The surface this antibody Fv covers on Ubiquitin-related modifier 1 homolog spans several strands, an acidic loop and a short helix, mixing hydrophobic patches with charged side chains.

Target: MKITIELSGGLEILFNKEAKHEVELADRTVISLKDLLVYIKDNLIKERPDLFIVDGTVRPGILVLVNDCDWELLGGLDHEVQDGDVVVFISTLHGG

Starting binder: VH: QVQLVQSGAEVKKPGASVKVSCKASGYNFLIFLINWMRQAPGQGLEWMGWILPSRDVATYADKFQGRVTFTLDTSISTAYMELSRLRSDDTAVYYCARSTKSRHLGFYWGQGTLVTVSS VL: DVVMTQSPLSLPVTLGQPASISCRSSQSLVDSGGRNDLHWYLQKPGQSPQLLIYLASNRASGVPDRFSGSGSGTDFTLKISRVEAEDVGVYYCMQNFRLRPTFGQGTKLEIK

The two are predicted to dock like this:
């Protein structure tokens, strides 16, 4: 499967200023947001993962949108991201 | 059917404020971003920002930061845009717009609200 | 933010003749699936903008097949094979990277 990760509100700094990441996961058709966060922590983030992920979820003040929908109303960490989805992470705190 | 219905045209003097409403129907109001855009006479479209109703969290375009405020009344599925310290170059048609379920299928648009700022 | 530049800004066309509109983005709009995240809108006089083309080349529902879109990366084209009177209006290209949409300046199509 292939999905797009977009980072905004200054979060891209943690990813060496790369605001767009293409993720390819062989032999899968879906991934939970929980497992996607693990993937991002282990493979994409370059520094200070504590500013993005805390206690297995996004740091407070980070919005997660799946195709422009609030992840919390889609099932949060249990939501299954589909092939071709765009997942946007936005820091909403000042400076973001 | 997704529908966005905006308040009527307004005439304002420089220095005043305007508040435009956008009533949504045909979907769960909380889930999707509401964008605000404007178009001055003879000019192109300009994005002003968006609000996420589920969180009451807004992002504003830099040009409007400090002059625009987005608010909600979720009990009536309505979003509001208030623009303060109006100038004559704020004369425009103001639109609310919701993204479709697919990132790529554009927007559902409100009908537009003409705001005229004149002495 | 991504800057969208349209050409021409004014397009007088004889009825029944072809028309072509160019759009250039300040950065690549291609995604991991090879899809170009570029969209075309038509704003007819007195109306809100209407989606014509999505993902550079796909016609929106109800759009006549005389409209076609092409291009990749930073360069995109909208074509009308035979302009009809109902095609009068302003055409915009648009992108929405990071949920911060930006539009081209618009191309005003008129019948001369």
């Amino acid at each position: 499967m292939k999905i797009t990760i977009e980072l905004s509100g200054g979060l891209e700094i943690l990813f060496n200023k790369e605001a767009k990441h293409e993720v390819e996961l062989a032999d899968r058709t879906v991934i939970s947001l929980k497992d996607l966060l693990v993937y991002i922590k282990d493979n994409l983030i370059k520094e200070r993962p504590d500013l993005f992920i805390v206690d297995g979820t996004v740091r407070p003040g980070i919005l997660v949108l799946v195709n422009d929908c609030d992840w919390e109303l889609l099932g949060g960490l249990d939501h299954e991201v589909q092939d071709g989805d765009v997942v946007v992470f936005i820091s909403t705190l000042h400076g973001g | 059917q997704v529908q966005l219905v905006q308040s009527g045209a307004e005439v304002k003097k420089p220095g005043a404020s305007v508040k435009v409403s956008c009533k949504a129907s045909g979907y769960n109001f909380l889930i999707f971003l509401i964008n605000w855009m404007r178009q001055a006479p003879g000019q192109g479209l300009e994005w002003m920002g968006w609000i996420l109703p589920s969180r009451d969290v807004a992002t504003y375009a830099d040009k409007f930061q400090g002059r625009v405020t987005f608010t909600l009344d979720t009990s009536i599925s309505t979003a509001y845009m208030e623009l303060s310290r109006l100038r004559s170059d704020d004369t425009a048609v103001y639109y609310c717009a919701r993204s479709t379920k697919s990132r790529h299928l554009g927007f559902y648009w409100g009908q537009g609200t003409l705001v005229t700022v004149s002495s | 933010d991504v800057v969208m530049t349209q050409s021409p800004l004014s397009l007088p066309v004889t009825l029944g003749q072809p028309a072509s509109i160019s759009c250039r983005s300040s950065q690549s709009l291609v995604d991991s699936g090879g899809r170009n995240d570029l969209h075309w809108y038509l704003q007819k006089p007195g109306q809100s903008p209407q989606l014509l083309i999505y993902l550079a080349s796909n016609r929106a529902s109800g759009v006549p097949d005389r409209f076609s879109g092409s291009g990749s990366g930073t360069d995109f084209t909208l074509k009308i094979s035979r302009v009809e009177a109902e095609d009068v209006g302003v055409y915009y290209c648009m992108q929405n990277f990071r949920l911060r949409p930006t539009f081209g300046q618009g191309t005003k199509l008129e019948i001369k």

Every structure here, and every gain, loss or tie, is computed rather than measured. The prefixes H: and L: mark the binder's heavy and light chains, and unprefixed residues belong to the target. Numbering is sequential along each chain. Each candidate is made from the best design so far, called the parent.

## Candidate 1

Does H:S99N + L:F97R weaken or strengthen the binder's grip? In the parent, H:S99 in CDR-H3 hydrogen-bonds to D68, while L:F97 in CDR-L3 rests against E6, A19 and K20.

Result: It greatly weakens the predicted grip. No reliable pose emerges, so contacts cannot explain the loss.

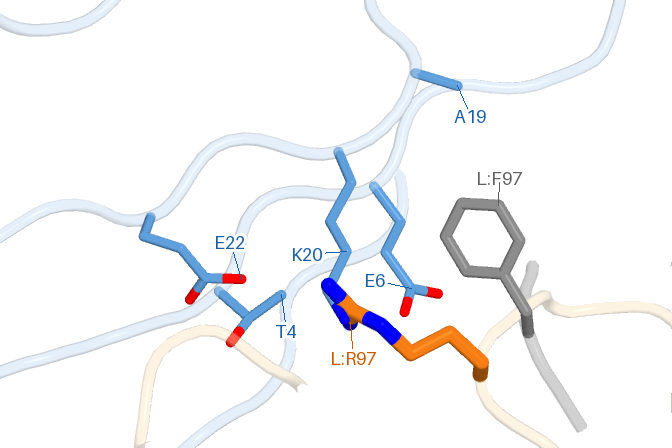
L:F97R is overlaid on the parent's pose near T4, E6, A19, K20 and E22, with the old side chain gray, the new orange and target residues blue. The close-ups each come from a single predicted structure, whose polar contacts are dashed; the text goes by what most predictions agree on, which may be fewer bonds.

## Candidate 2

Does H:W50P + H:R103K give better affinity than the parent has? H:W50 in CDR-H2 lies against I90, and H:R103 in CDR-H3 forms a salt bridge with E6 and touches V86.

Result: No, far poorer predicted affinity. The binder cannot be placed confidently. Proline removes an aromatic surface and may distort the backbone, though either mutation could be responsible.

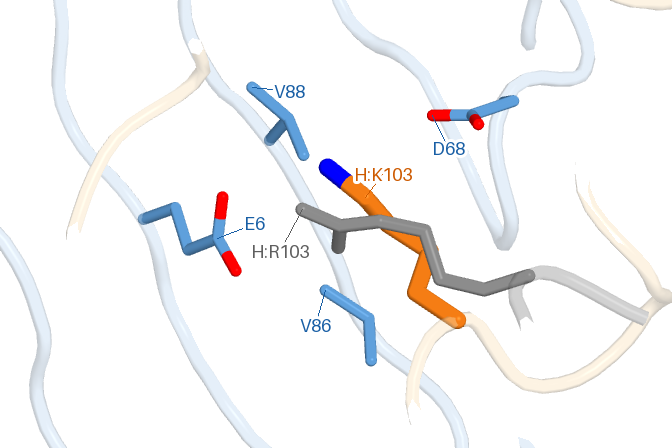
H:R103K is shown with E6, D68, V86 and V88.

## Candidate 3

Is L:N96R an upgrade? This CDR-L3 asparagine makes no consistent target contact.

Result: Yes, a predicted upgrade, and the new parent. The arginine forms a salt bridge with D68, probably because it has both the reach and the charge to engage the acidic loop.

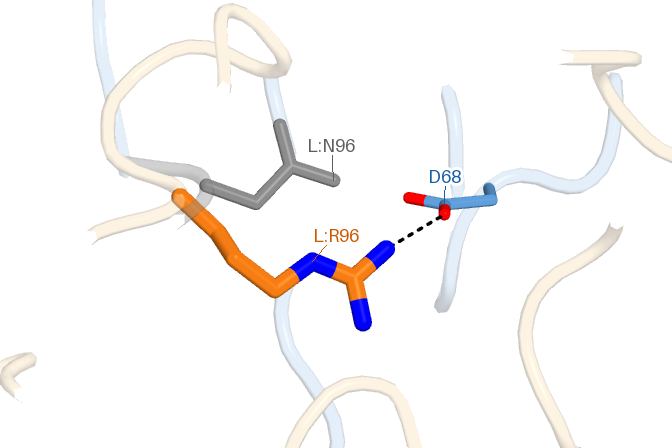
L:N96R is shown with D68.

## Candidate 4

What's the verdict on H:L33I + H:H104Y? H:L33 in CDR-H1 touches L65 and D68, sharing a backbone hydrogen bond with the latter. H:H104 in CDR-H3 leans on V86.

Result: Favourable: modelled binding improves, and both mutations are kept. H:I33 retains the D68 contacts but loses L65 here, while H:Y104 stays on V86. Tyrosine may cover that hydrophobic spot better, but the contacts offer no clear explanation.

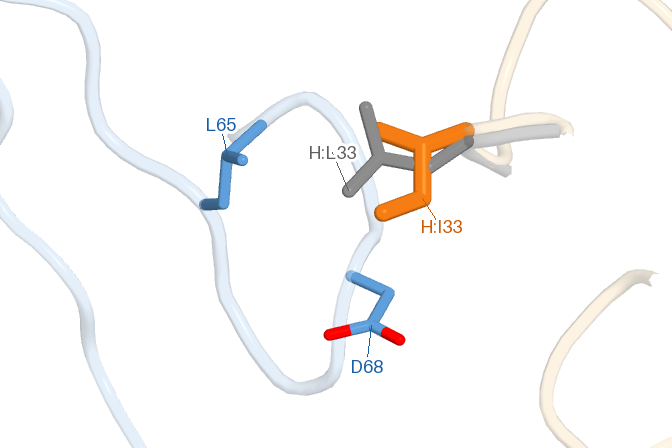
H:L33I is shown with L65 and D68.

## Candidate 5

Does L:F97W + L:R98L reduce affinity? L:F97 touches E6, A19 and K20. Its neighbour L:R98 makes backbone-mediated hydrogen bonds with E6 and L7, touches S8 and forms a salt bridge with E12.

Result: No, predicted affinity increases, and the pair carries forward. L:W97 settles against K20, L:L98 covers E6 and A19, and H:Y104 gains a hydrogen bond to K20. Better nonpolar packing may outweigh the lost polar contacts.

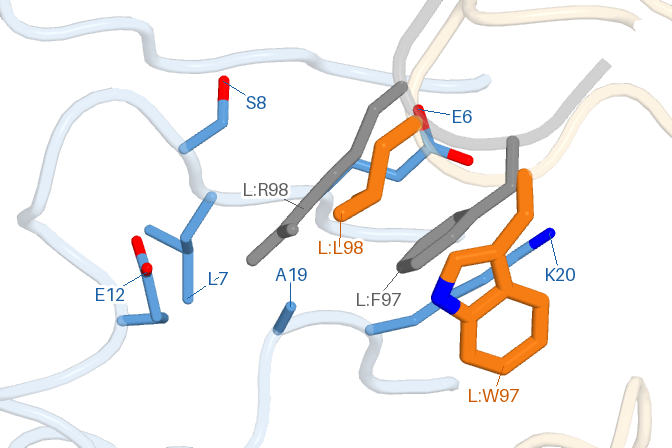
L:F97W + L:R98L is shown with E6, L7, S8, E12, A19 and K20.

## Candidate 6

Does H:L105G improve binding? This CDR-H3 leucine has no lasting contact with the target.

Result: No, computed binding is about the same, so the parent stays. Glycine makes no stable contact either. Hydrogen bonds from H:Y104 to K20 and L:R35 to T4 disappear, suggesting neither is essential.

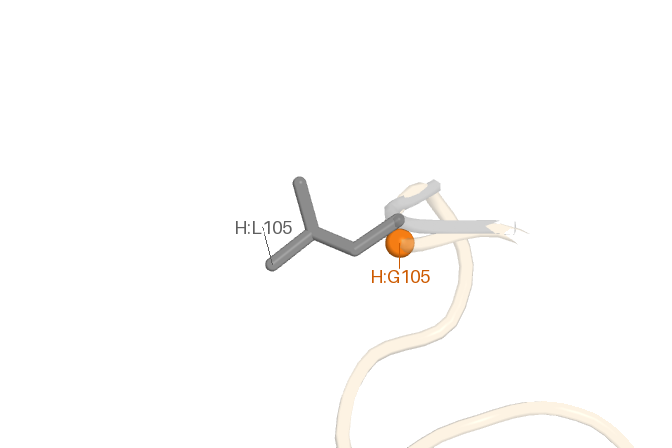
H:L105G is shown with no target residue close enough to draw.

## Candidate 7

Does H:I33V loosen or tighten the grip? H:I33 sits against D68, and their backbones share a hydrogen bond.

Result: Neither, the predicted grip is essentially unchanged, and isoleucine stays. Valine preserves both interactions, which probably explains the tie, although H:F32 loses touch with D68.

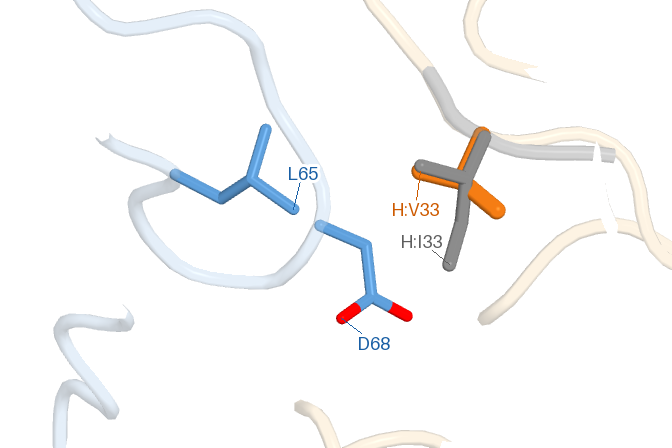
H:I33V is shown with L65 and D68.

## Candidate 8

Does H:S99L + L:W97Y beat the parent's affinity? H:S99 hydrogen-bonds to D68, and L:W97 lies along K20.

Result: No, expected affinity is much poorer, with no dependable pose. Both candidates that enlarge H:S99 have now fared badly, hinting at limited room beside D68, though each carries a second mutation.

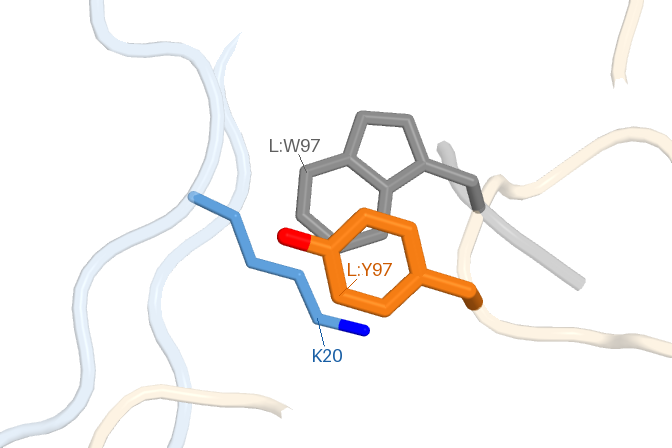
L:W97Y is shown with K20.

## Candidate 9

Is H:L30Y + L:L98I an upgrade? H:L30 in CDR-H1 only grazes L73, while L:L98 contacts E6 and A19.

Result: No, a predicted downgrade. H:Y30 still just brushes L73, and L:I98 adds S8 to its contacts. However, H:I31 loses L74 and H:F32 loses D68, so the cost may lie in disturbed CDR-H1 packing.

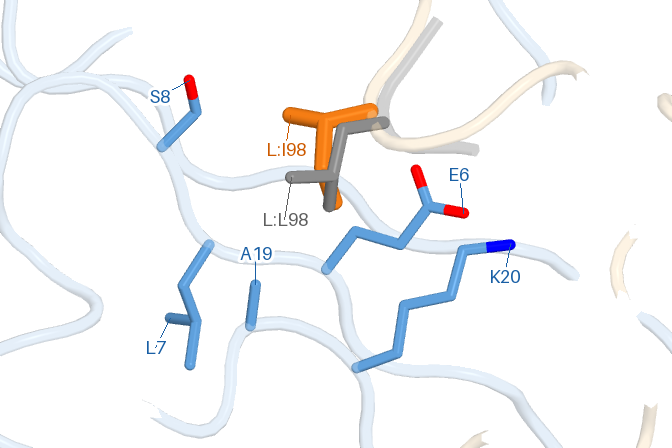
L:L98I is shown with E6, L7, S8, A19 and K20.

## Candidate 10

What's the verdict on H:L52F + L:R35W? H:L52 in CDR-H2 nestles against L63, L65 and D70. L:R35 in CDR-L1 hydrogen-bonds to T4 and forms a salt bridge with E22.

Result: Unfavourable, with far weaker modelled binding. H:F52 keeps the same neighbours. L:W35 touches K2 and hydrogen-bonds to E22, but gives up the salt bridge and the T4 bond. H:R55 also loses its packing against D70, and H:Y104 its K20 bond. Lost charge and added bulk may both contribute.

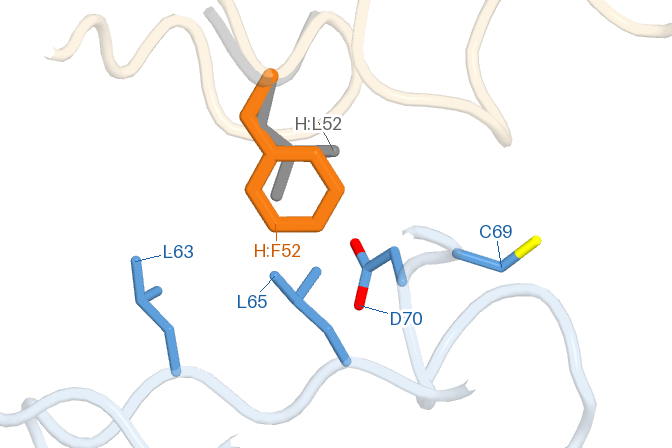
H:L52F is shown with L63, L65, C69 and D70.

## Candidate 11

Does L:L98G reduce affinity? The parent's leucine covers E6 and A19.

Result: Yes, predicted affinity falls sharply. Glycine merely skims E6, while H:I31 loses L74 and H:Y104 loses its K20 bond. This lone mutation suggests that leucine supplies important packing, and glycine's flexibility may also unsettle the loop.

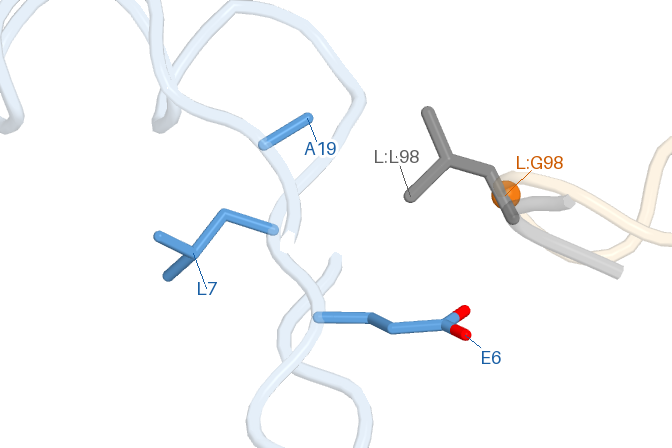
L:L98G is shown with E6, L7 and A19.

## Candidate 12

Is H:I31Y + H:W50K an improvement? H:I31 in CDR-H1 touches C69, L73 and L74 and shares a backbone hydrogen bond with D70. H:W50 covers I90.

Result: No, a predicted regression. H:Y31 keeps the backbone bond but now lies against D70, E72 and L73. H:K50 finds no steady partner. H:N28 and H:F32 pick up L73, but H:F32 loses D68 and H:L52 loses L63 and D70. Uncovering hydrophobic I90 is plausibly part of the cost.

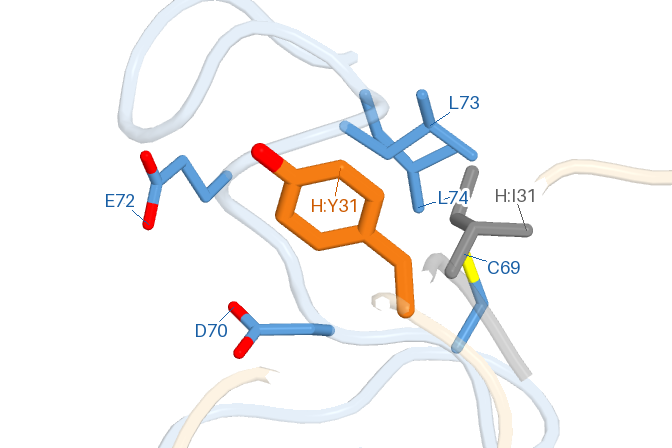
H:I31Y is shown with C69, D70, E72, L73 and L74.

## Candidate 13

Does H:R55K + L:R35K weaken or strengthen the grip? H:R55 in CDR-H2 touches L63 and forms a salt bridge with D70. L:R35 bonds to T4 and pairs with E22.

Result: It strengthens the predicted grip, giving a new parent. H:K55 leaves L63 but bridges to both D70 and E72. L:K35 preserves the T4 bond and E22 salt bridge, while H:Y104 loses its K20 bond. The added charge pairing may explain the gain, though neither mutation is tested alone.

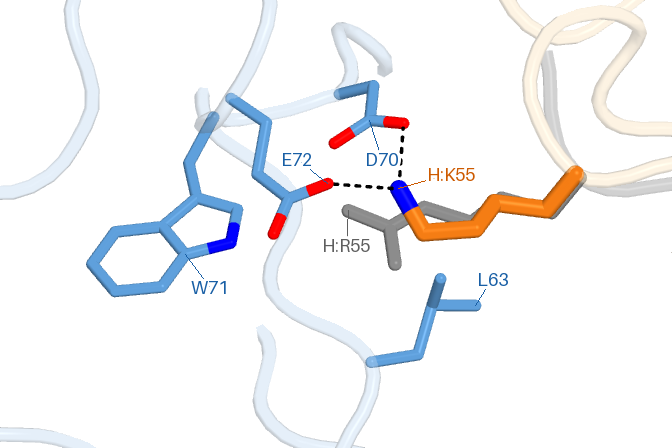
H:R55K is shown with L63, D70, W71 and E72.

## Candidate 14

Does L:K35Y + L:W97Y offer better affinity than the parent? L:K35 engages T4 and E22, and L:W97 rests on K20.

Result: No, poorer computed affinity. L:Y35 touches E22 without the salt bridge or T4 bond, and L:Y97 scarcely reaches A19 and K20. Lost charge and the smaller ring could each matter.

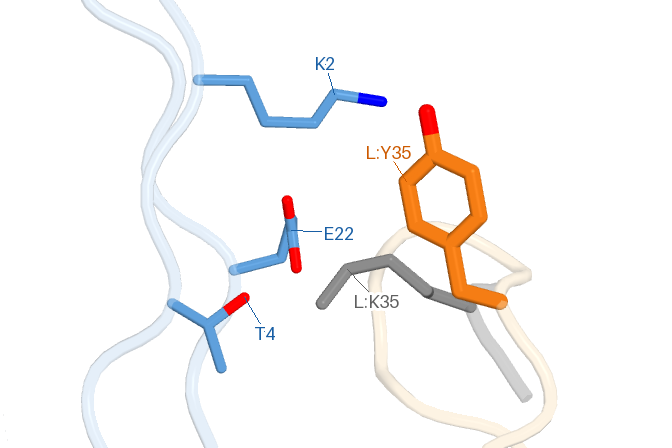
L:K35Y is shown with K2, T4 and E22.

## Candidate 15

Is H:S99A an upgrade? The serine both touches D68 and hydrogen-bonds to it.

Result: No, more of a predicted sidegrade, so serine stays. Alanine keeps the contact without the bond, suggesting that small size matters more here than the hydroxyl.

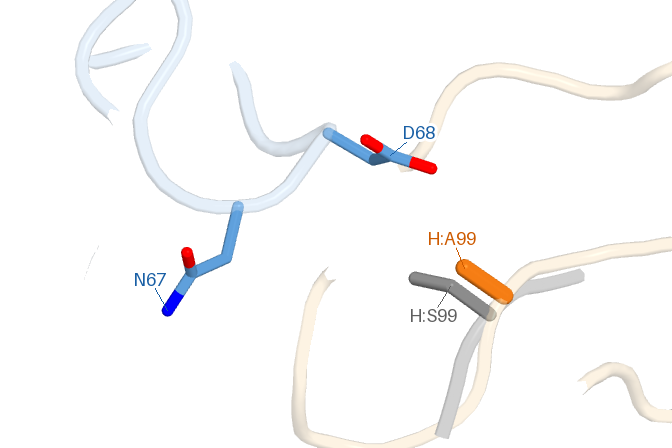
H:S99A is shown with N67 and D68.

## Candidate 16

What's the verdict on H:S54N + H:K101Y? H:S54 in CDR-H2 hydrogen-bonds to D70, and H:K101 in CDR-H3 makes a backbone hydrogen bond to N67.

Result: Unfavourable, with much weaker predicted binding. H:N54 keeps the D70 bond and reaches L73, but H:Y101 only brushes N67 and H:L52 loses L63. The bulkier residues may shift how these loops sit.

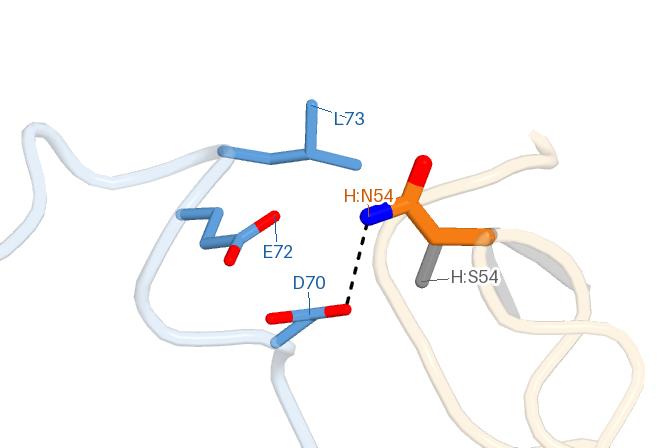
H:S54N is shown with D70, E72 and L73.

## What the target wants

Candidate 13 is the best design overall, with a confidently modelled interface and far better predicted binding than the start. It carries H:L33I + H:R55K + H:H104Y + L:R35K + L:N96R + L:F97W + L:R98L.

Final binder: VH: QVQLVQSGAEVKKPGASVKVSCKASGYNFLIFIINWMRQAPGQGLEWMGWILPSKDVATYADKFQGRVTFTLDTSISTAYMELSRLRSDDTAVYYCARSTKSRYLGFYWGQGTLVTVSS VL: DVVMTQSPLSLPVTLGQPASISCRSSQSLVDSGGKNDLHWYLQKPGQSPQLLIYLASNRASGVPDRFSGSGSGTDFTLKISRVEAEDVGVYYCMQRWLLRPTFGQGTKLEIK

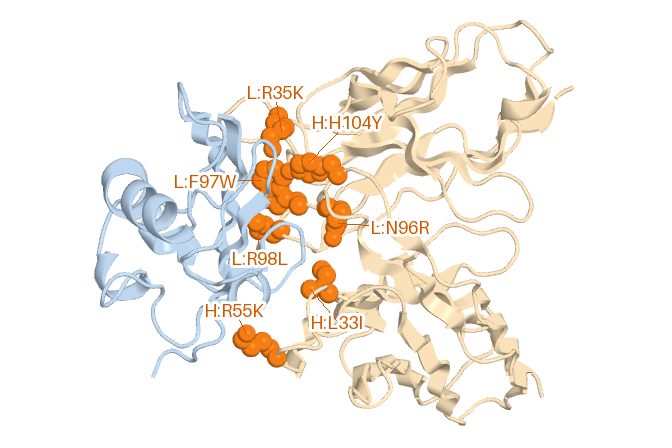
The final complex shows the target in pale blue and the binder in pale orange, with side chains changed from the start as orange spheres.

The predictions favour positive charges facing the target's acidic residues: L:R96 at D68, H:K55 at D70 and E72, L:K35 at E22, and H:R103 at E6. Only L:R96 has its benefit isolated.

They also favour nonpolar packing, with L:L98 on E6 and A19, H:I31 on L73 and L74, H:L52 on L63 and L65, and L:L99 on V88. The aromatic H:W50, H:Y104 and L:W97 cover I90, V86 and K20 respectively. Along the acidic loop, the best design keeps backbone hydrogen bonds from H:I31, H:I33 and H:K101, with small side chains at H:54 and H:99.

Valine at H:33, alanine at H:99 and glycine at H:105 are tolerated without predicted gain. The clearest thing to avoid is stripping the side chain from L:98. Paired mutations also argue, less directly, against enlarging H:99, replacing H:W50, putting tyrosine at L:97, or trading the charge at L:35 for an aromatic ring.